The target is an Asp23/Gls24 family envelope stress response protein from Chloroflexota.

Target sequence, possibly one domain of the protein: MEEKLGKVTIAPNVLVTIVQKTAGAVPGVARLCDRTPGVKRLLGLHTRGQGVEVHILDRTVAVDVYLIAERDVDLLQMGRQVQHDVTRAIEDIVGMSVREVNVHIEDVVTQLPGLERETDQAAR

Starting minibinder sequence: SSKLSARELAEKLEKLGAEIFGNVALAVLSSNLGDENRPVVVLIKAYVKDGKYVLIVFRNNKPSEEFVFDDSDDLIKSFEEMVKKYGQ

Predicted structure:
């Protein structure tokens, strides 16, 4: 007899979960952000999870990913890999077309001094 | 022993916890099975194709197992078993 430790919950949002797991597996991504800025779109279905916003309209999907990058990573290449992998995962698993994947690099892991000068440069 | 339509199958699976995307039913089960520091995310996909009932299991977004049934009741039973197995 073996009892599972911890809990399994049904019904995290499927699209958010797919995106979180896919983006988090891309080399150079340290983690997804703990919270997602609240950007609302006028039409379609909106769903949010930590570091992910998903908007569904007309059987297509738009994704926003908010992540923290590892140090010494080619951020442009990493961001494009996230875009590619998320798009492929949604299209292959869910079968929905992806309009866009926007990757927001909110911070870089601060294991060493000197990274504070990059704060606030991504002003809107 | 039945031949549910895609819509009827989706309705039954939705009551069992699936989300429906068009003619595809998906359910996510996160579980501590097998790994103390990184739970495995299990995703179950069910749909109808060419008169057959298909159930695919993904582990960490990678396909892991595929089951094909001639009878919708058999797919539903397998789905319930998977929810029980991963969804304690």
């Amino acid at each position: 007899m073996e009892e599972k430790l911890g809990k399994v919950t049904i019904a995290p949002n499927v699209l958010v979960t797919i995106v979180q797991k896919t983006a988090g597996a891309v080399p150079g991504v340290a983690r997804l952000c703990d919270r997602t800025p609240g950007v609302k779109r006028l039409l379609g279905l909106h769903t949010r999870g930590q570091g992910v916003e998903v908007h569904i309209l007309d059987r297509t999907v738009a994704v926003d990913v908010y992540l923290i990058a590892e140090r010494d990573v080619d951020l442009l290449q990493m961001g494009r890999q996230v875009q590619h992998d998320v798009t492929r995962a949604i299209e292959d698993i869910v079968g929905m077309s992806v309009r866009e994947v926007n990757v927001h690099i909110e911070d870089v892991v601060t294991q060493l001094p000197g990274l504070e000068r990059e704060t606030d440069q991504a002003a809107r | 022993s039945s031949k549910l339509s895609a819509r009827e199958l989706a309705e039954k699976l939705e009551k069992l916890g699936a989300e429906i995307f068009g003619n595809v039913a998906l359910a996510v089960l996160s579980s501590n099975l097998g790994d103390e520091n990184r739970p495995v995310v299990v995703l179950i996909k069910a749909y109808v194709k060419d008169g057959k009932y298909v159930l695919i299991v993904f582990r960490n977004n990678k396909p892991s197992e595929e089951f094909v049934f001639d009878d919708s009741d058999d797919l539903i039973k397998s789905f319930e078993e998977m929810v029980k197995k991963y969804g304690q």

Every structure and outcome we discuss is a computed prediction, and none has been tested at the bench.

## Variant 1: Lys45

If we make p.Lys45Val in the binder, it is predicted to bind far worse than the starting design, our first reference. Lys45, on strand 3, hydrogen bonds to the backbone of the target's Ile93. Valine's short side chain cannot offer that bond, which may be why no reliable complex emerges. We keep lysine.

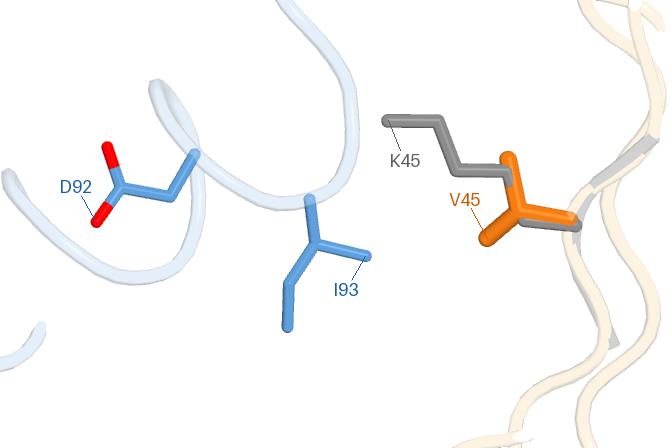
The p.Lys45Val variant is laid onto the reference pose, with the old side chain gray, the new one orange, and target Asp92 and Ile93 blue. Throughout, dashed lines are the polar contacts of just the one model drawn; a bond that most other predictions lack is treated as absent in the text.

## Variant 2: Ala27, Asn60 and Gln88

Adding p.Ala27Gly/p.Asn60Gln/p.Gln88Lys should make binding much weaker. The binder's loop residue Asn60 rests against target Lys21 and hydrogen bonds to it, while Ala27 only grazes target Val14 and Gln88 has no lasting contact. The variant's placement is uncertain. A longer amide might misplace the bond, or glycine might loosen strand 2, but we cannot separate these effects. The reference stands.

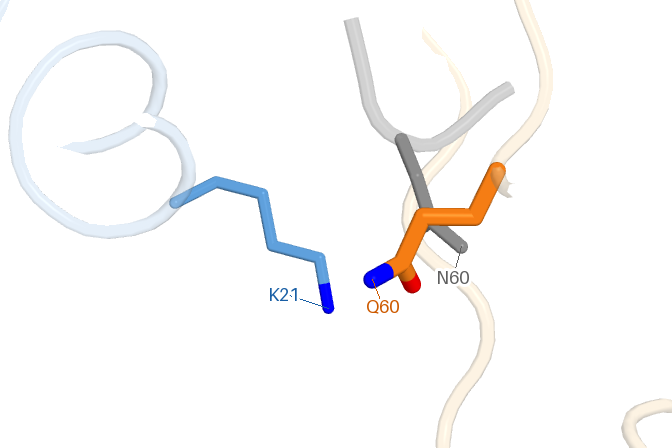
Here p.Asn60Gln is overlaid on the reference pose beside target Lys21.

## Variant 3: Leu26, Val41 and Tyr86

The predicted effect of p.Leu26Met/p.Val41Leu/p.Tyr86Thr on binding is strongly negative. In the reference, Leu26 on strand 2 lies against the target's Val14 and Val94, Val41 on strand 3 brushes its Thr17 and Lys21, and Tyr86 on helix 2 makes no regular contact. With three changes and no dependable pose, we cannot single out a cause. We set the combination aside.

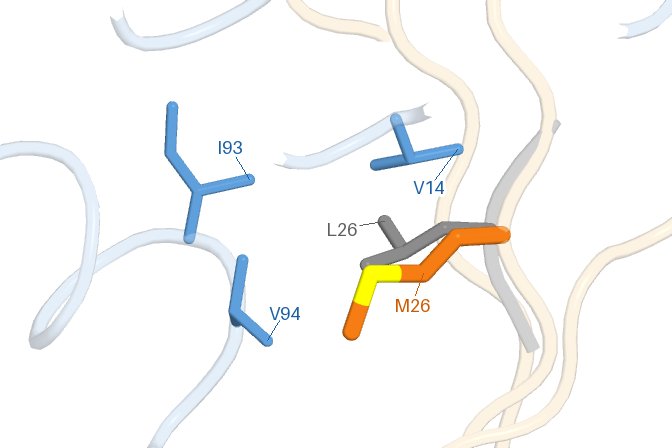
In this overlay on the reference pose, p.Leu26Met appears with target Val14, Ile93 and Val94.

## Variant 4: Ser31

Under p.Ser31Ile, predicted affinity for the target drops sharply. The binder's Ser31, on strand 2, has no consistent contact with the target, yet a larger, hydrophobic side chain here leaves the complex poorly defined. The contacts don't explain this, and serine stays.

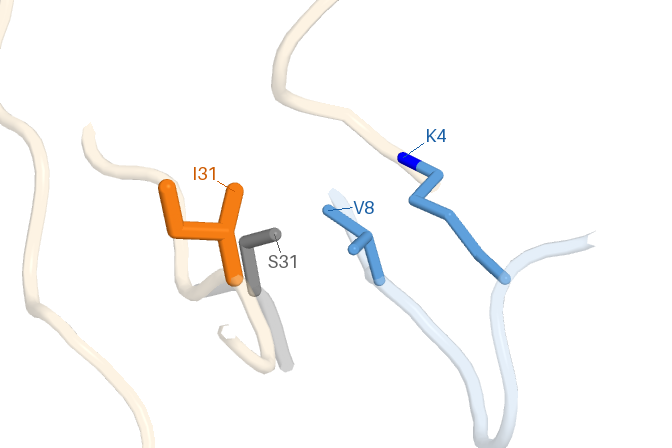
The reference pose frames p.Ser31Ile with target Lys4 and Val8.

## Variant 5: Asn60 and Asn61

With p.Asn60Glu/p.Asn61Ser, the binder is expected to bind far worse. Both of these loop asparagines reach the target. Asn60 bonds to its Lys21, while Asn61 hydrogen bonds to its Thr22 and Ile18 backbone and nestles against Ile18, Lys21 and Ile93. You might expect glutamate to pair with the lysine, but no convincing complex forms. Perhaps serine covers too little of the isoleucines, though either substitution could be responsible. Neither is kept.

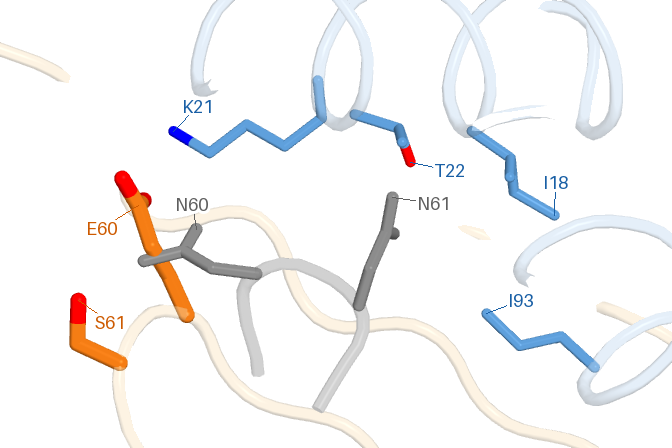
Both p.Asn60Glu and p.Asn61Ser are superimposed on the reference pose, near target Ile18, Lys21, Thr22 and Ile93.

## Variant 6: Leu33, Asn61 and Tyr86

Introducing p.Leu33Phe/p.Asn61Leu/p.Tyr86Phe should make binding tighter. Leucine at binder position 61 gives up both of asparagine's hydrogen bonds but still sits against target Ile18, Lys21 and Ile93. Two isoleucines and the hydrocarbon stem of a lysine plausibly suit a nonpolar partner. Positions 33 and 86 make no sustained target contact before or after, although they could act indirectly, so the gain belongs to the set. This becomes our reference.

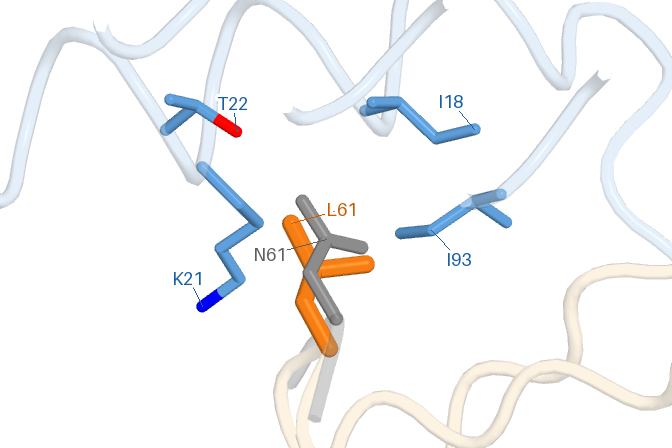
We see p.Asn61Leu among target Ile18, Lys21, Thr22 and Ile93.

## Variant 7: Glu19

The computed effect of p.Glu19Lys on binding is negative. Glu19, on the binder's strand 1, touches target Asn13 and Val14 and hydrogen bonds to the Val14 backbone. Lysine retains only the packing against Val14, and the binder shifts on the target. A carboxylate can accept a hydrogen bond from a backbone NH and lysine's amino group cannot, which likely explains the loss. Glutamate remains.

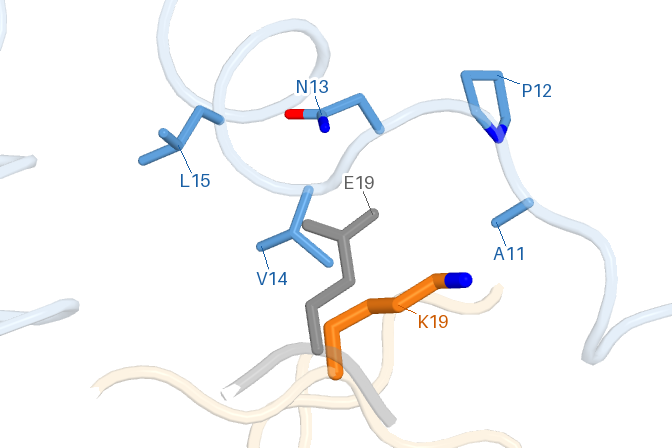
This view shows p.Glu19Lys beside the target stretch from Ala11 to Leu15.

## Variant 8: Phe58

Under p.Phe58Asn, modelled affinity goes down steeply. The ring of Phe58, on the binder's strand 4, leans on target Ile93. Asparagine is smaller and polar, so it probably leaves that hydrophobic side chain poorly covered, and the binder finds no clear seat. We stay with phenylalanine.

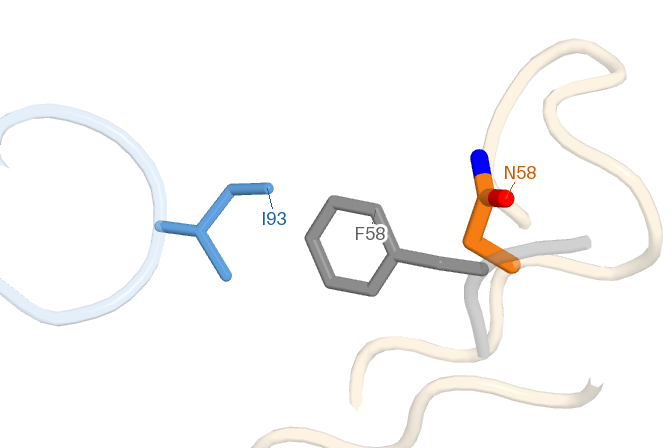
Placed on the reference pose, p.Phe58Asn is shown with target Ile93.

## Variant 9: Leu61, Gly87 and Gln88

If we make p.Leu61Glu/p.Gly87Asn/p.Gln88Arg, the binder is predicted to bind much worse. Its Leu61 covers target Ile18, Lys21 and Ile93, whereas Gly87 just skims target Val8 and Gln88 has no stable contact. The new complex is unresolved. Burying a charge against two isoleucines would be costly, even with a lysine nearby, but the two terminal substitutions may contribute too. The reference is unchanged.

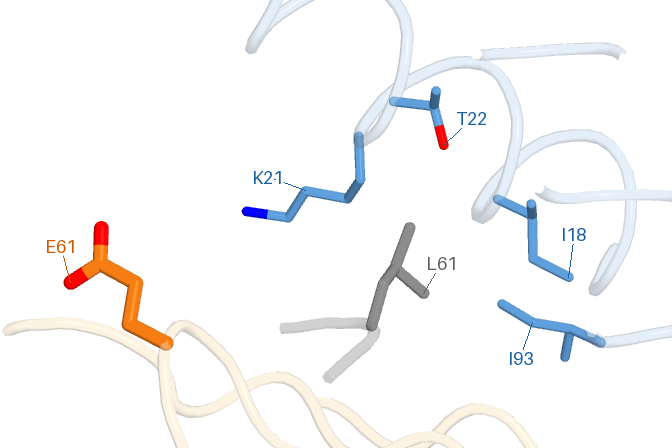
An overlay on the reference pose shows p.Leu61Glu with target Ile18, Lys21, Thr22 and Ile93.

## Variant 10: Lys45 and Gly87

Adding p.Lys45Leu/p.Gly87Phe should weaken binding greatly. Leucine, like valine before it, cannot make the binder's hydrogen bond from position 45 to the target's Ile93 backbone, and again no trustworthy pose results. That fits a need for a donor here, although a bulky ring at the end of helix 2, close to target Val8, could also interfere. We keep neither.

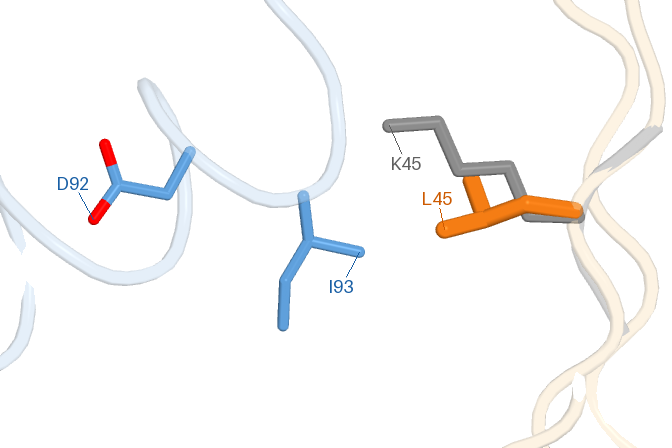
Here p.Lys45Leu is mapped onto the reference pose next to target Asp92 and Ile93.

## Variant 11: Gly17

The expected effect of p.Gly17Trp on binding is severely negative. Gly17 sits in a binder loop, in glancing contact with target Ile10, and with tryptophan the docking becomes uncertain. The large ring may not fit, or the loop may need a backbone shape that glycine adopts more easily. Glycine stays.

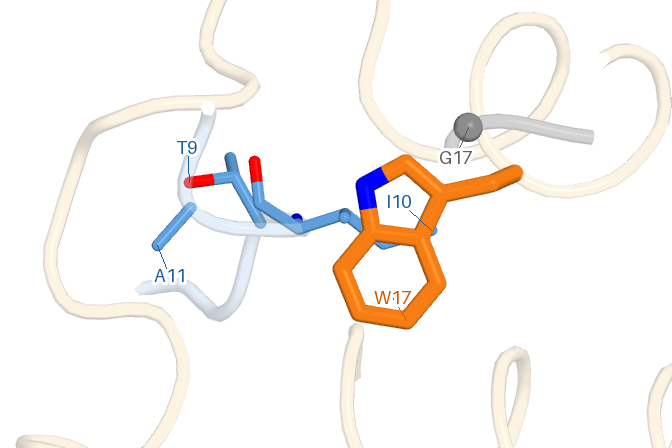
Set on the reference pose, p.Gly17Trp appears with target Thr9, Ile10 and Ala11.

## Variant 12: Leu61

Under p.Leu61Arg, predicted affinity falls a long way. This time binder position 61 changes alone, and its snug contact with target Ile18, Lys21 and Ile93 gives way to an ill-defined complex. Arginine brings a positive charge to a largely nonpolar spot beside a lysine, so both burial and repulsion probably count against it. Leucine is retained.

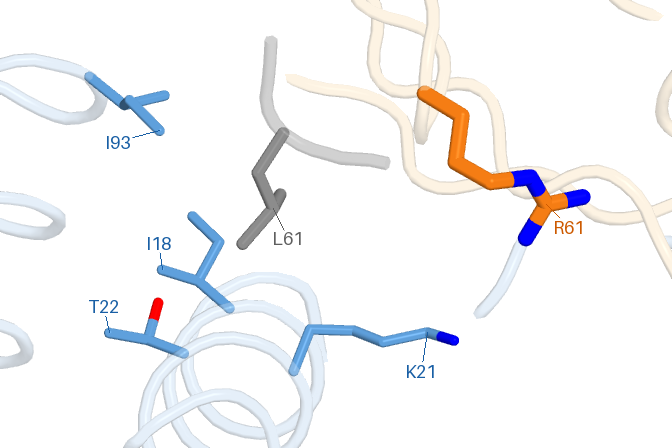
The reference pose is the backdrop for p.Leu61Arg and target Ile18, Lys21, Thr22 and Ile93.

## Variant 13: Phe33

If we make p.Phe33Leu, the binder is predicted to bind better. This restores the starting residue in a loop where neither side chain holds a target contact. The pose shifts, however, and the binder's Val28 now meets target Pro12 while its Val41 meets target Thr17. The benefit therefore seems indirect. It also suggests that variant 6 owed its gain to Leu61, Phe86 or both. We carry this forward as the reference.

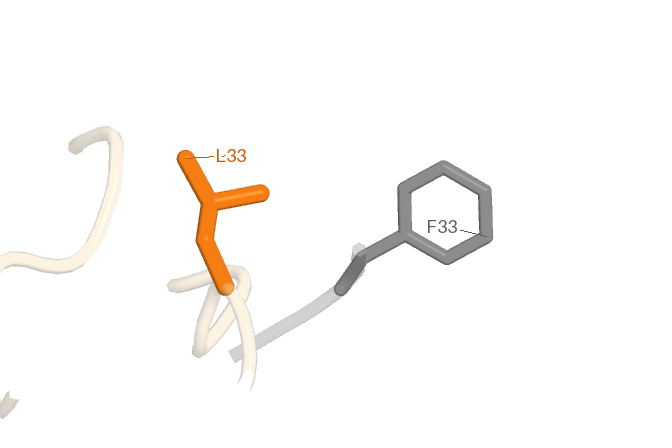
For p.Phe33Leu, the previous binder is laid onto the new pose, with no target residue near enough to draw.

## Variant 14: Leu26 and Asn32

Adding p.Leu26Met/p.Asn32Asp should tighten binding. The binder's Met26 lies against target Val14 and Val94, just as leucine did, while loop position 32 has no persistent contact as either residue. The pose moves again. Flexible methionine may mould itself to the two valines, but the contacts don't tell us which substitution helps. Notice that Met26 also appeared in variant 3, with different companions and a different background, so that setback was no verdict on methionine itself. Both substitutions enter the reference.

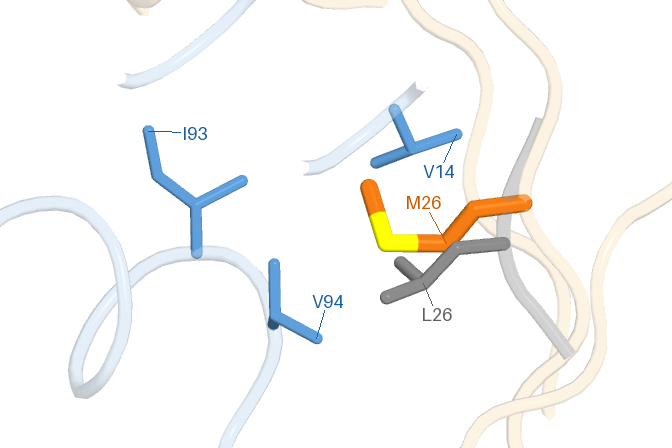
This close-up shows p.Leu26Met with target Val14, Ile93 and Val94.

## Variant 15: Ala18, Leu29 and Val83

The modelled effect of p.Ala18Ser/p.Leu29Met/p.Val83Leu on binding is negative. In the reference, Val83 on helix 2 rests on target Ile10. Leucine loses that contact, and the binder's Val41 also parts from target Thr17. Positions 18 and 29 have no steady hold on the target in either design. A poorer fit at 83 is plausible, though untested alone. The reference holds.

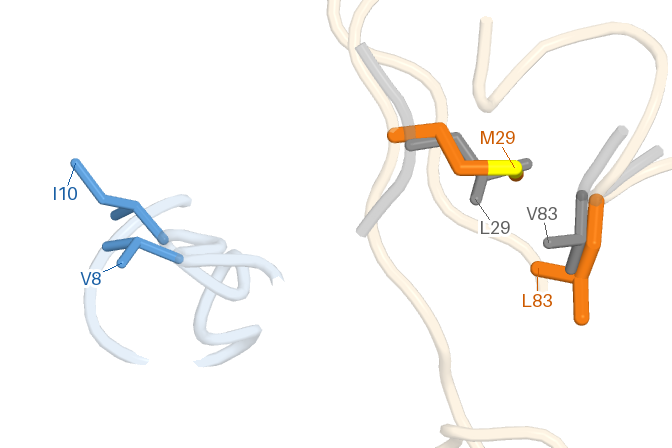
Both p.Val83Leu and p.Leu29Met are drawn with target Val8 and Ile10.

## Variant 16: Phe21, Leu43 and Leu61

Under p.Phe21Leu/p.Leu43Phe/p.Leu61Ile, computed affinity drops heavily. In the reference, Phe21 on strand 1 spans target Val14, Leu15, Val94 and Met96. Leu43 on strand 3 meets target Ile18, and Leu61 now touches target Thr22 as well as Ile18, Lys21 and Ile93. All three replacements are hydrophobic, yet no credible pose remains. Size and branching apparently matter, though we cannot say at which position. None is adopted.

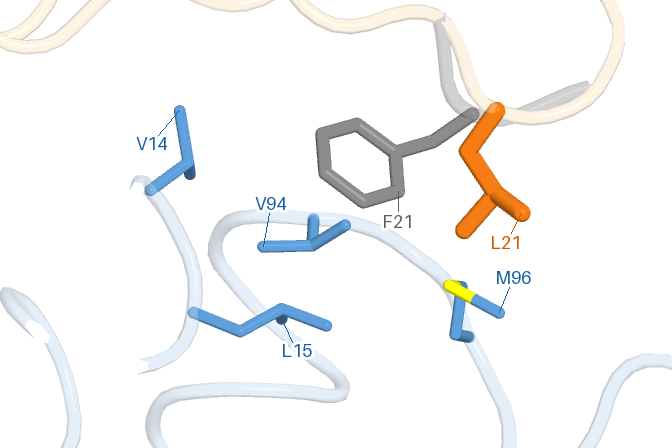
Superimposed on the reference pose, p.Phe21Leu is seen with target Val14, Leu15, Val94 and Met96.

## Variant 17: Phe21

With p.Phe21Ser, the binder is expected to bind far worse. A small hydroxyl side chain replaces the ring that bridges the target's Val14, Leu15, Val94 and Met96, and the binder can no longer be placed with confidence. This patch probably needs broad nonpolar cover, a reading that also fits the variant with leucine here. Phenylalanine stays.

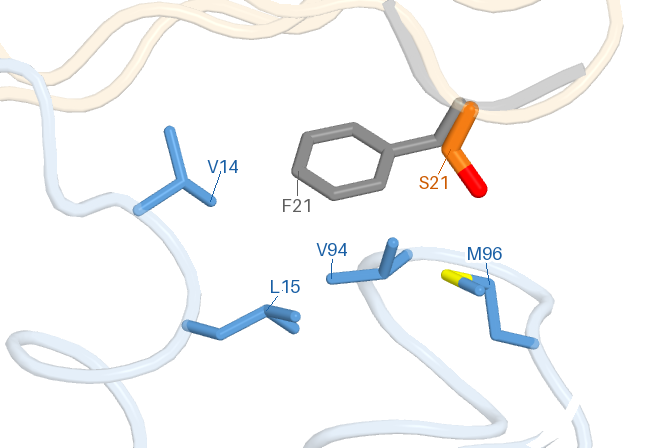
Here p.Phe21Ser is laid onto the reference pose among target Val14, Leu15, Val94 and Met96.

## Variant 18: Glu19

Introducing p.Glu19Lys into the current reference should make binding weaker. As in variant 7, the binder's lysine still touches target Val14 but loses both the hydrogen bond to its backbone and the contact with target Asn13. Seeing this in two backgrounds strengthens the case for an acceptor here. We keep glutamate.

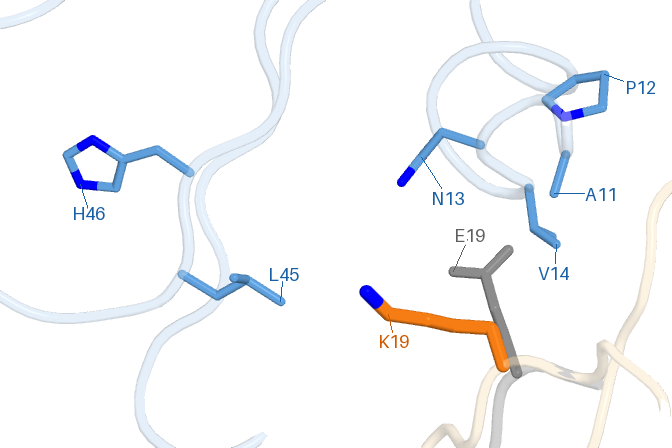
We see p.Glu19Lys with target Ala11, Pro12, Asn13, Val14, Leu45 and His46.

## Variant 19: Pro39 and Phe58

The predicted effect of p.Pro39Asp/p.Phe58Ile on binding is strongly negative. The binder's loop residue Pro39 lightly touches target Lys21, its Phe58 lies on target Ile93, and the variant yields no reliable arrangement. Isoleucine is hydrophobic but, like asparagine, may lack the ring's reach. Removing proline could also loosen the loop, so the cause stays open. The reference stands.

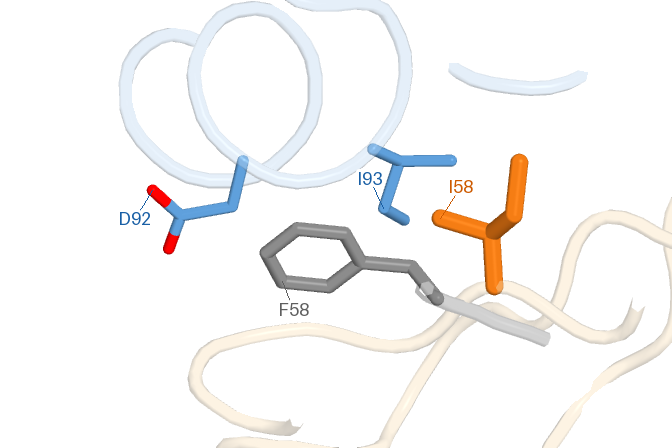
This view shows p.Phe58Ile with target Asp92 and Ile93.

## What this target wants

The best design overall is variant 14. It differs from the start by p.Leu26Met/p.Asn32Asp/p.Asn61Leu/p.Tyr86Phe and is predicted to bind far better, with a confidently modelled interface.

Its sequence is: SSKLSARELAEKLEKLGAEIFGNVAMAVLSSDLGDENRPVVVLIKAYVKDGKYVLIVFRNLKPSEEFVFDDSDDLIKSFEEMVKKFGQ

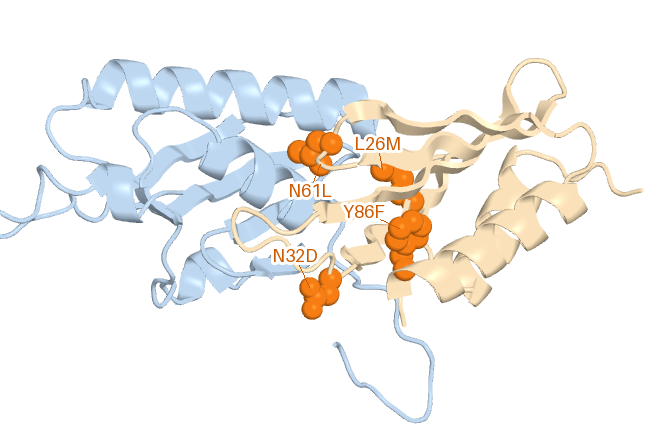
The whole final complex has the target in pale blue, the binder in pale orange, and the side chains that differ from the start as orange spheres.

The predictions favor close-fitting hydrophobic cover over two areas of the target. On the patch formed by Val14, Leu15, Val94 and Met96, the binder supplies a broad ring, Phe21, supported by Met26. Around the target's Ile18 and Ile93, it supplies Leu43, a second ring in Phe58, and an uncharged, nonpolar Leu61. Smaller side chains complete the surface, with binder Val28 and Val41 on target Thr17, and binder Ala27 and Val83 on target Ile10.

They also favor keeping the hydrogen bonds around that cover: an acceptor, Glu19, for the target's Val14 backbone, and a long donor, Lys45, for its Ile93 backbone. The binder's Asn60 bonds to target Lys21 too, though it is never changed alone.

On this evidence, avoid small polar residues at binder positions 21 and 58, charge at 61, lysine at 19, purely aliphatic side chains at 45, and bulk at 17 or 31. Treat swaps between hydrophobic residues with care, and watch the loops as well, since position 33 changes predicted binding without any steady contact of its own.